# Computed substitution series for a nanobody against bacterial uL29

## The site and the starting design

The target was uL29, a protein of the large ribosomal subunit, from Bacteria. The site addressed here lies on its helices and poses a mixed chemical problem. F28, F32, L27, V35 and I52 offer greasy surface, while E25 carries a negative charge and K49 a positive one. A binder must cover the first group without leaving the charged groups poorly matched.

Structures and outcomes alike were computed; nothing described here was measured, and whether any of these designs binds is unknown.

Target sequence: MKLTAKELREFTDKELEQKLYELKEELFNLNFRKVTSHLEDTSVIKKTKKNIARVLTVMRERELEEVNSEKE

Starting nanobody sequence: QVQLQESGGGLVQAGGSLRLSCKASGITFSSVDTTWYRQAPGKERELVALISSSGSTMTVDSVKGRFTISRDNVQNTVYLEMNNLKPEDTAVYYCNAGDLITGEEYWGQGTQVTVSS

The predicted pose of the binder on its target:
Amino acid sequence: MKLTAKELREFTDKELEQKLYELKEELFNLNFRKVTSHLEDTSVIKKTKKNIARVLTVMRERELEEVNSEKE
Amino acid sequence: QVQLQESGGGLVQAGGSLRLSCKASGITFSSVDTTWYRQAPGKERELVALISSSGSTMTVDSVKGRFTISRDNVQNTVYLEMNNLKPEDTAVYYCNAGDLITGEEYWGQGTQVTVSS
Repeated sequence: MKLTAKELREFTDKELEQKLYELKEELFNLNFRKVTSHLEDTSVIKKTKKNIARVLTVMRERELEEVNSEKE
Repeated sequence: QVQLQESGGGLVQAGGSLRLSCKASGITFSSVDTTWYRQAPGKERELVALISSSGSTMTVDSVKGRFTISRDNVQNTVYLEMNNLKPEDTAVYYCNAGDLITGEEYWGQGTQVTVSS
């Protein structure tokens, strides 16, 4: 599943945390299937890693906005 | 510096039990995925069990029901409880801590488990 930064920026902080949890659990399951030779197509691992990176980027953007607001 | 140290191995009779420990410094087990591997003489290293940063666990079919992986976040230690041990469980057991996103991983030195018949 492709996730875009635009879509993720519409998530609440709680929804972002839940999505990150779900993607990490997915990556964990995919890695188990890979190392036990039950995963034929490893491209899904790269796709999942990219989705995780997108979620982390949006979460970091919000953290930086929050810090700047506290200083004002 | 990350360091992993396994302990709890030894010689045990078939049908017996052992608990292996993997203690970490320089990394927090609740932040990474942790895996137990084993390697018998003349064989390739094989995955035995793993625990995710959130606490989800998986075990391979050959040890399912006999081995249990768990984690103590206060002691920063991951355990492998091994019950009903069999001679084919004889191997060096290794602890691995890894970040599946970055691909970084760390290994312990291994602890010998020997199961006599």

Binder residues are numbered sequentially along the chain shown, not by an antibody numbering scheme.

In the starting model, CDR2 made most of the contacts. L50 lay against the target's F28 and F32, and M58 against F28, N29 and F32. S52, S54 and S56 each hydrogen-bonded to E25; S52 also touched F28, and S54 touched Y21. From CDR1, D33 rested on F28. The framework residue L47 met F32 and V35. In CDR3, L100 contacted L27 and N31 and made a hydrogen bond to K49 through its own backbone, while I101 sat against I52. This design was the first reference; each variant below was compared with the reference current at that point.

## S31K with I101R

This variant joined a CDR1 substitution to a CDR3 one. S31 had no steady contact with the target, whereas I101 packed against I52. The pair scored below the reference, which was retained. Neither new side chain was placed reliably. Arginine puts positive charge near the target's K49, a plausible source of repulsion, but the two substitutions were not tested apart.

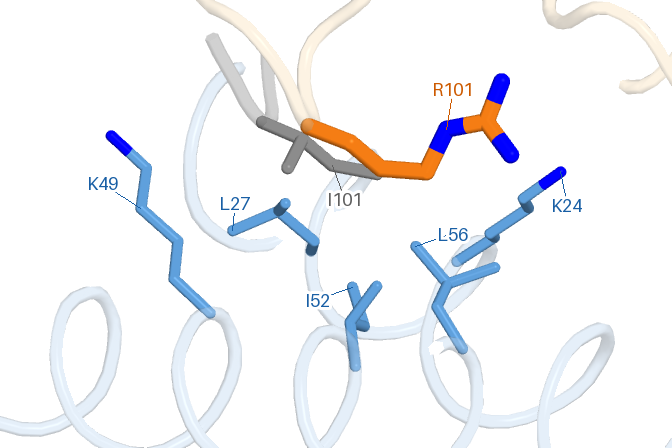
Close-up of I101R, with the old side chain in gray, the new one in orange and the target's K24, L27, K49, I52 and L56 in blue. Each close-up shows one of several predicted models, with close polar atoms joined by dashes; the text counts only contacts that most of the models share.

## M58V

M58, in CDR2, spanned F28, N29 and F32 on the target. Replacing it with valine reduced predicted binding, so the reference stayed as it was. The model gave no dependable position for V58. Valine is shorter than methionine, and may have covered this surface less fully.

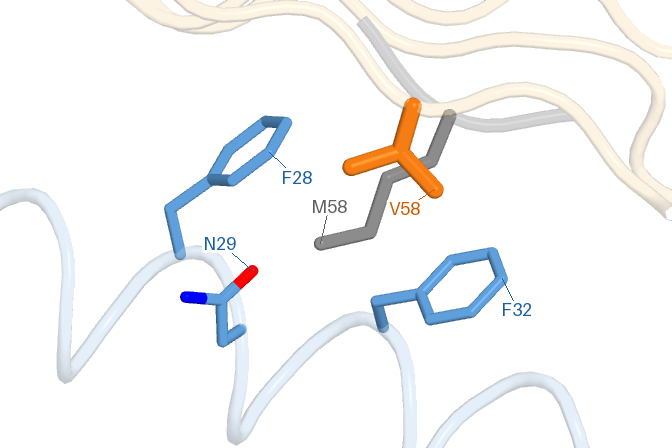
Close-up of M58V with the target's F28, N29 and F32.

## S31G with D33M

Both substitutions fell in CDR1. S31 again began without a steady target contact; D33 lay against F28. Predicted binding was essentially unchanged, and the reference was kept. Neither G31 nor M33 was positioned with confidence, so the contacts do not show whether the two changes were each neutral or offset one another.

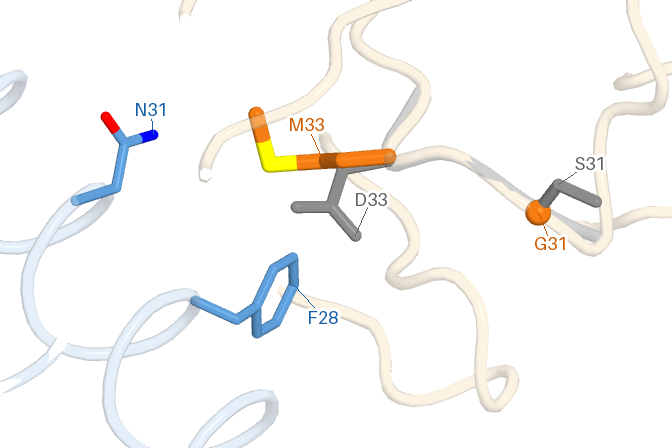
Close-up of S31G and D33M with the target's F28 and N31.

## I51T

I51 sits in CDR2 between two contact residues, but itself only grazed F28. With threonine there, the variant scored level with the reference, which was not replaced. T51 had no reliable modelled placement. The small role of the original side chain may explain why a smaller, more polar one cost so little.

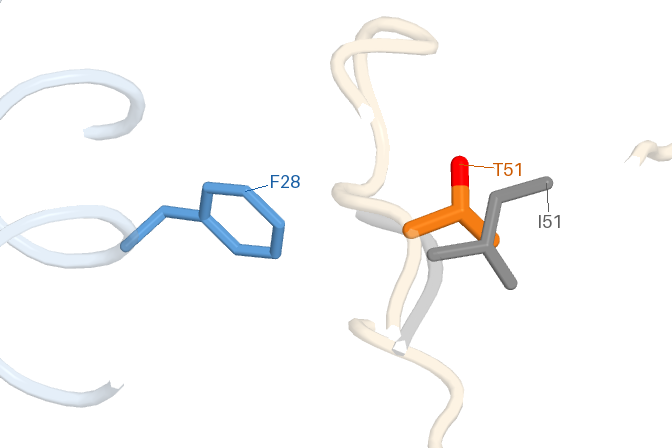
Close-up of I51T with the target's F28.

## L50V

L50 packed against F28 and F32 from CDR2. Its substitution by valine removed some bulk while keeping a greasy side chain. Predicted binding was improved, and the L50V design became the reference. V50 touched the same two phenylalanines, so the contact pattern does not account for the gain; a slightly better fit of the smaller side chain is one possibility.

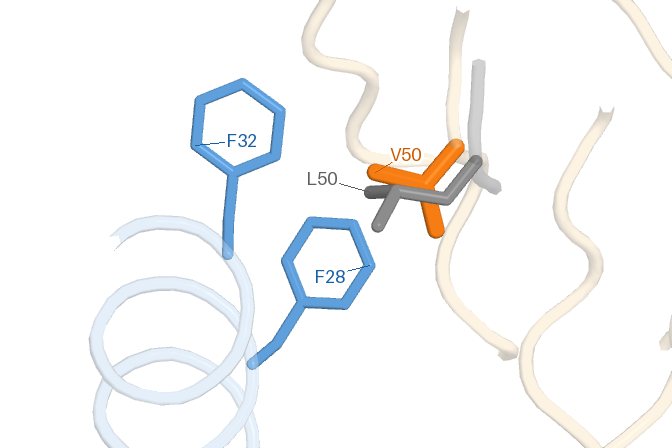
Close-up of L50V with the target's F28 and F32.

## S56Y

S56 is a CDR2 residue whose small side chain hydrogen-bonded to E25. Tyrosine retains a hydroxyl but adds a large aromatic ring. The variant scored far below the reference, which was carried forward without it. No trustworthy position emerged for Y56, and its size is the likeliest obstacle.

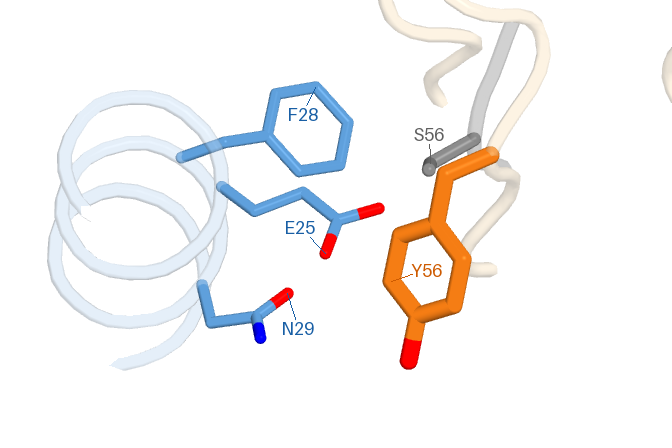
Close-up of S56Y with the target's E25, F28 and N29.

## M58L

This substitution returned to position 58, where methionine still met F28, N29 and F32. Leucine is also greasy, but branched and without sulfur. The variant scored above the reference and took its place, so L58 joined V50 in the background for later substitutions. L58 kept all three contacts. Its shape may suit the surface better, though the contacts alone do not demonstrate this.

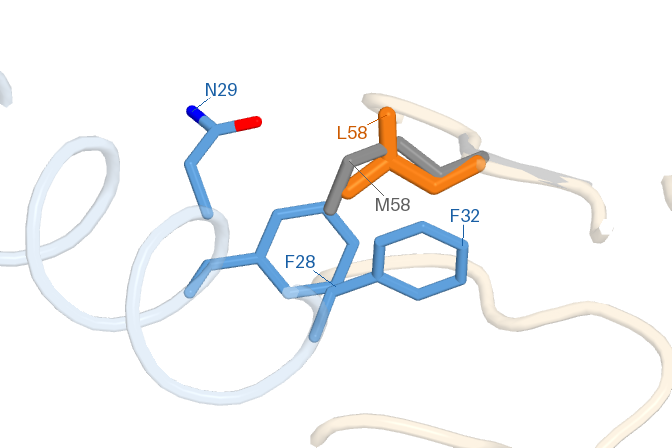
Close-up of M58L with the target's F28, N29 and F32.

## I101P

I101 packed against I52 from CDR3. Proline is smaller and restricts the backbone. Predicted binding was greatly reduced, and the reference was retained. P101 could not be placed confidently; the stiffer backbone, the lost bulk, or both may have disturbed this part of the loop.

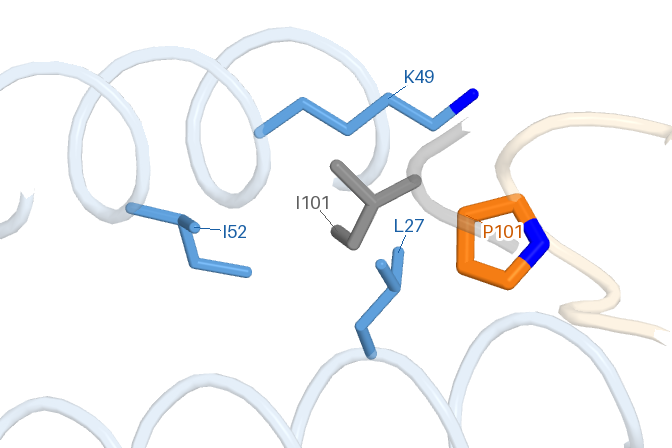
Close-up of I101P, the variant laid onto the earlier design's pose, with the target's L27, K49 and I52.

## S52N with S56T

Two CDR2 serines changed together. S52 hydrogen-bonded to E25 and touched F28; S56 hydrogen-bonded to E25. Predicted binding was improved, and both substitutions entered the reference. N52 preserved both earlier interactions, while T56 kept the bond to E25 and added contact with F28. Threonine's extra methyl group may have helped, but the pair was not separated, so neither change can claim the gain.

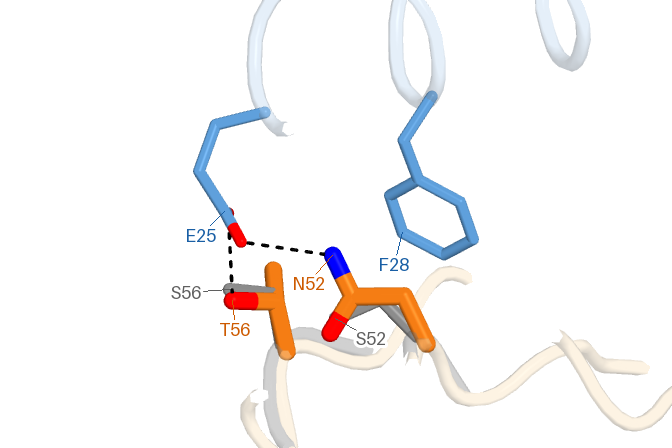
Close-up of S52N and S56T with the target's E25 and F28.

## I101Y

At position 101, isoleucine's contact was with I52. Tyrosine offered a longer, aromatic side chain. This variant scored below the reference, which remained in place. Y101 nevertheless reached K49 and L56 as well as I52. The wider contact does not explain the decline; the larger ring may have fitted less comfortably.

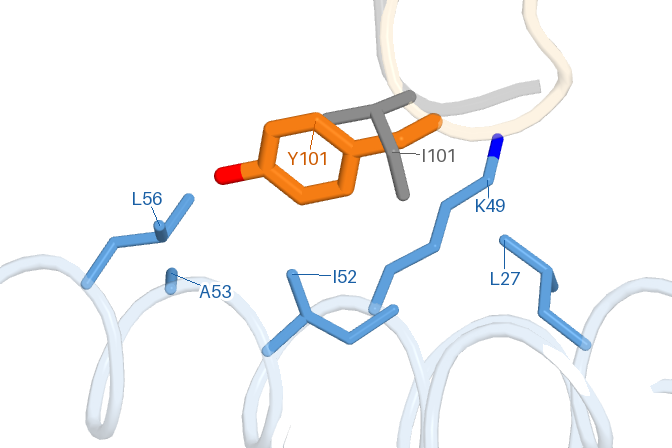
Close-up of I101Y with the target's L27, K49, I52, A53 and L56.

## I51W

I51 made only marginal contact with F28. Tryptophan put a much larger aromatic group at the same CDR2 position. The variant scored far below the reference, and the substitution was not carried forward. W51 lacked a reliable placement. Its bulk probably could not be accommodated here without disturbance.

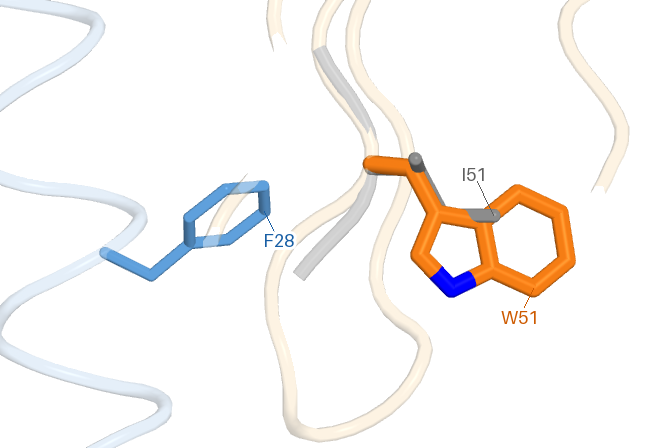
Close-up of I51W, the variant laid onto the earlier design's pose, with the target's F28.

## N52D with T59S

N52 hydrogen-bonded to E25 and touched F28, while T59, also in CDR2, only brushed F32. The variant combined aspartate at the first position with serine at the second. Predicted binding was greatly reduced, and the reference stood. Neither replacement was confidently placed. Aspartate's negative charge near E25 would be expected to repel it, although T59S was not tested alone.

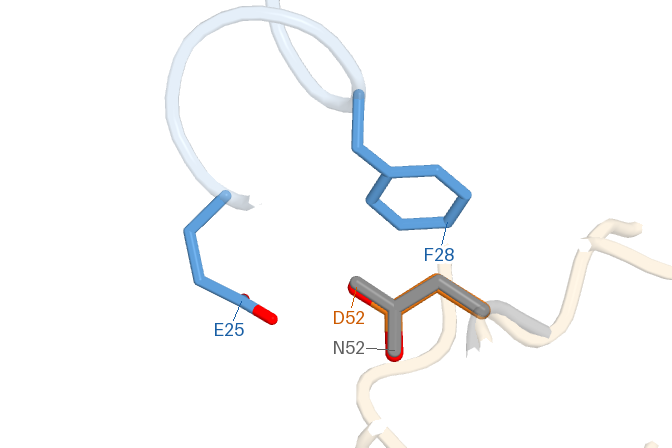
Close-up of N52D, the variant laid onto the earlier design's pose, with the target's E25 and F28.

## S54N

S54 touched Y21 and hydrogen-bonded to E25. Asparagine is larger but still polar. Predicted binding was reduced, leaving the reference as before. N54 retained both interactions, and neighboring T56 gained packing against E25. The contacts therefore do not explain the result; the added size may have been a burden.

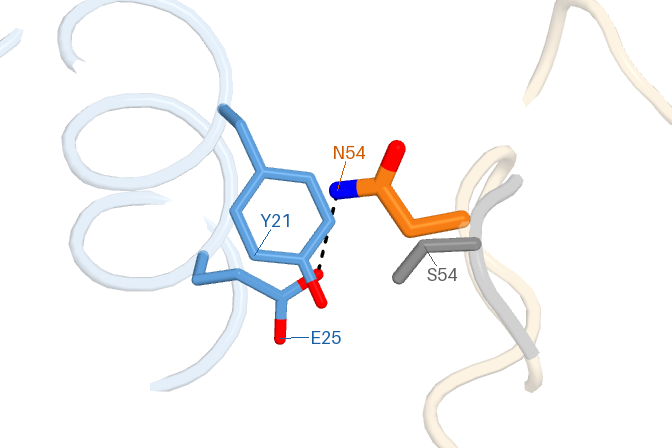
Close-up of S54N with the target's Y21 and E25.

## L58D

L58 covered F28, N29 and F32. Aspartate replaced this greasy side chain with a shorter, negatively charged one. The variant scored far below the reference, which was kept. D58 touched only F32, and two contacts elsewhere disappeared: D33 with F28 and V60 with F32. A charged group is poorly suited to a surface dominated by phenylalanines.

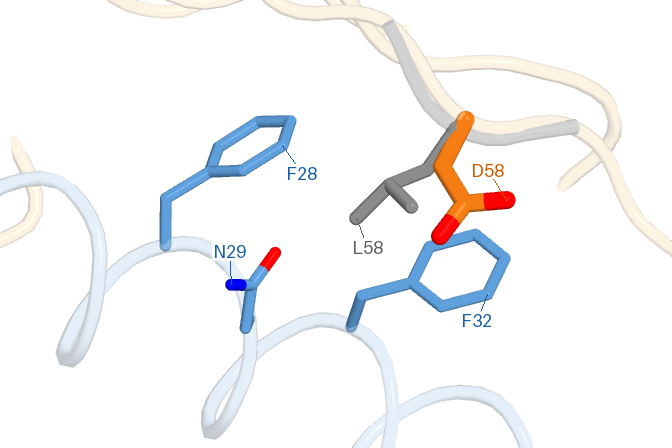
Close-up of L58D with the target's F28, N29 and F32.

## I101T

The I101 contact with I52 was tested again, this time with threonine, which is smaller and more polar than isoleucine. The variant scored below the reference, so isoleucine remained. T101 made no steady contact with the target. Reduced greasy surface is a reasonable explanation.

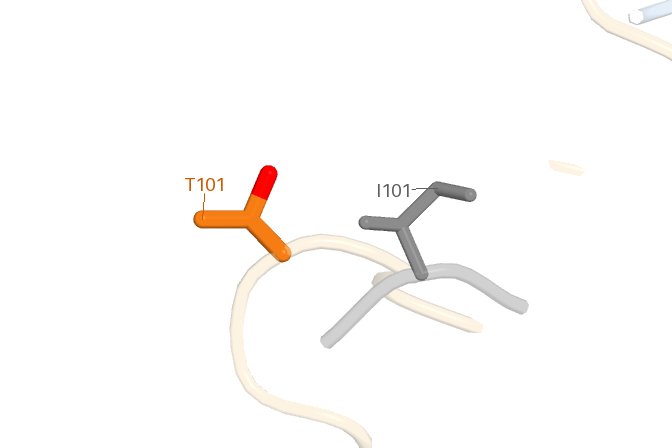
Close-up of I101T, the old binder laid onto the new pose; no target residue is close enough to be drawn.

## I101V

Valine at position 101 is one carbon shorter than isoleucine but remains branched and greasy. Predicted binding was unchanged, and the reference was not updated. V101 still packed against I52, which suggests that this modest loss of size was tolerated.

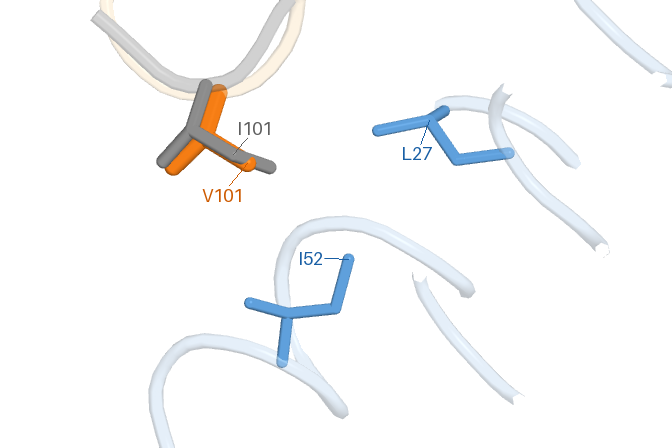
Close-up of I101V with the target's L27 and I52.

## L58A

Alanine cut L58 back to a single methyl group, at the position facing F28, N29 and F32. Predicted binding was reduced, and L58 was retained. A58 kept contact with both phenylalanines but not N29, and D33 lost its contact with F28. The small side chain probably left the surface less well covered.

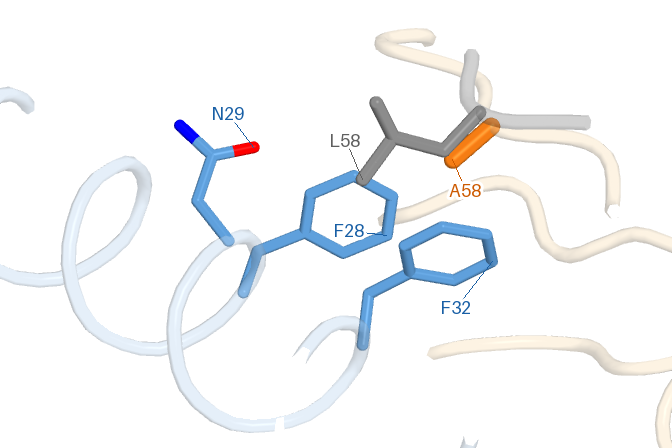
Close-up of L58A with the target's F28, N29 and F32.

## T56I

T56 hydrogen-bonded to E25 and packed against F28. Isoleucine is similarly branched but has no hydroxyl. The variant scored far below the reference, which kept its threonine. I56 packed against E25 without a hydrogen bond, and those from N52 and S54 to E25 also vanished. Losing polarity beside a charged residue is the likely problem.

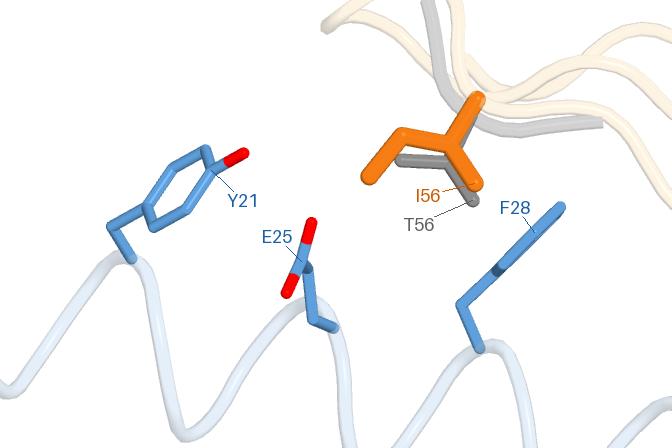
Close-up of T56I with the target's Y21, E25 and F28.

## L58F

The last substitution exchanged L58, still against F28, N29 and F32, for phenylalanine: greasy, but larger and aromatic. Predicted binding was greatly reduced, and the reference was unchanged. F58 had no dependable position, suggesting that its rigid ring did not fit where leucine had.

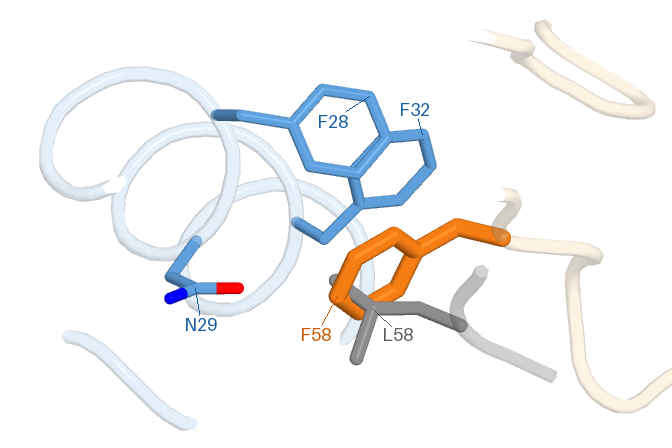
Close-up of L58F with the target's F28, N29 and F32.

## The final design

The best design was therefore the reference carrying L50V, M58L, S52N and S56T. It scored far above the starting nanobody, and its modelled interface was moderately confident.

Final nanobody sequence: QVQLQESGGGLVQAGGSLRLSCKASGITFSSVDTTWYRQAPGKERELVAVINSSGTTLTVDSVKGRFTISRDNVQNTVYLEMNNLKPEDTAVYYCNAGDLITGEEYWGQGTQVTVSS

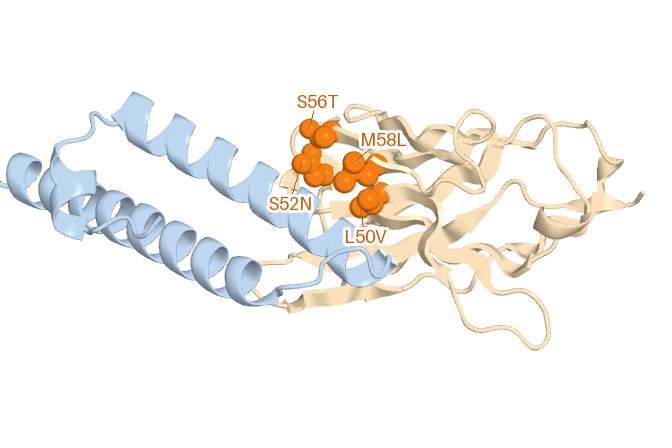
The whole final complex, with the target in pale blue, the binder in pale orange and the side chains that differ from the start as orange spheres.

## What this target wants from a binder

The predictions favor a compact, greasy CDR2 surface over the target's F28 and F32. Position 58 was the most thoroughly tested part of it: leucine was preferred to methionine, while valine, alanine, aspartate and phenylalanine all fell short. Medium size and no charge are the safest guide. At position 50, valine was favored over leucine.

Around E25, the predictions favor small or modest polar side chains. N52 and T56 did well together, though their separate contributions remain unknown. At 56, tyrosine and isoleucine were strongly disfavored, so both size and polarity appear to matter. S54 was preferred to asparagine. Negative charge at 52 is best avoided, with the reservation that aspartate was tested only alongside T59S.

Against I52, position 101 favors a branched, greasy side chain: isoleucine and valine were equivalent, whereas threonine, tyrosine and proline scored lower. Arginine also belonged to a weaker variant, but alongside S31K. Position 51 tolerated threonine but not bulky tryptophan. In CDR1, S31G with D33M made no difference, so those positions offer little guidance. L47 and L100 contacted the target but were never varied; their importance remains untested.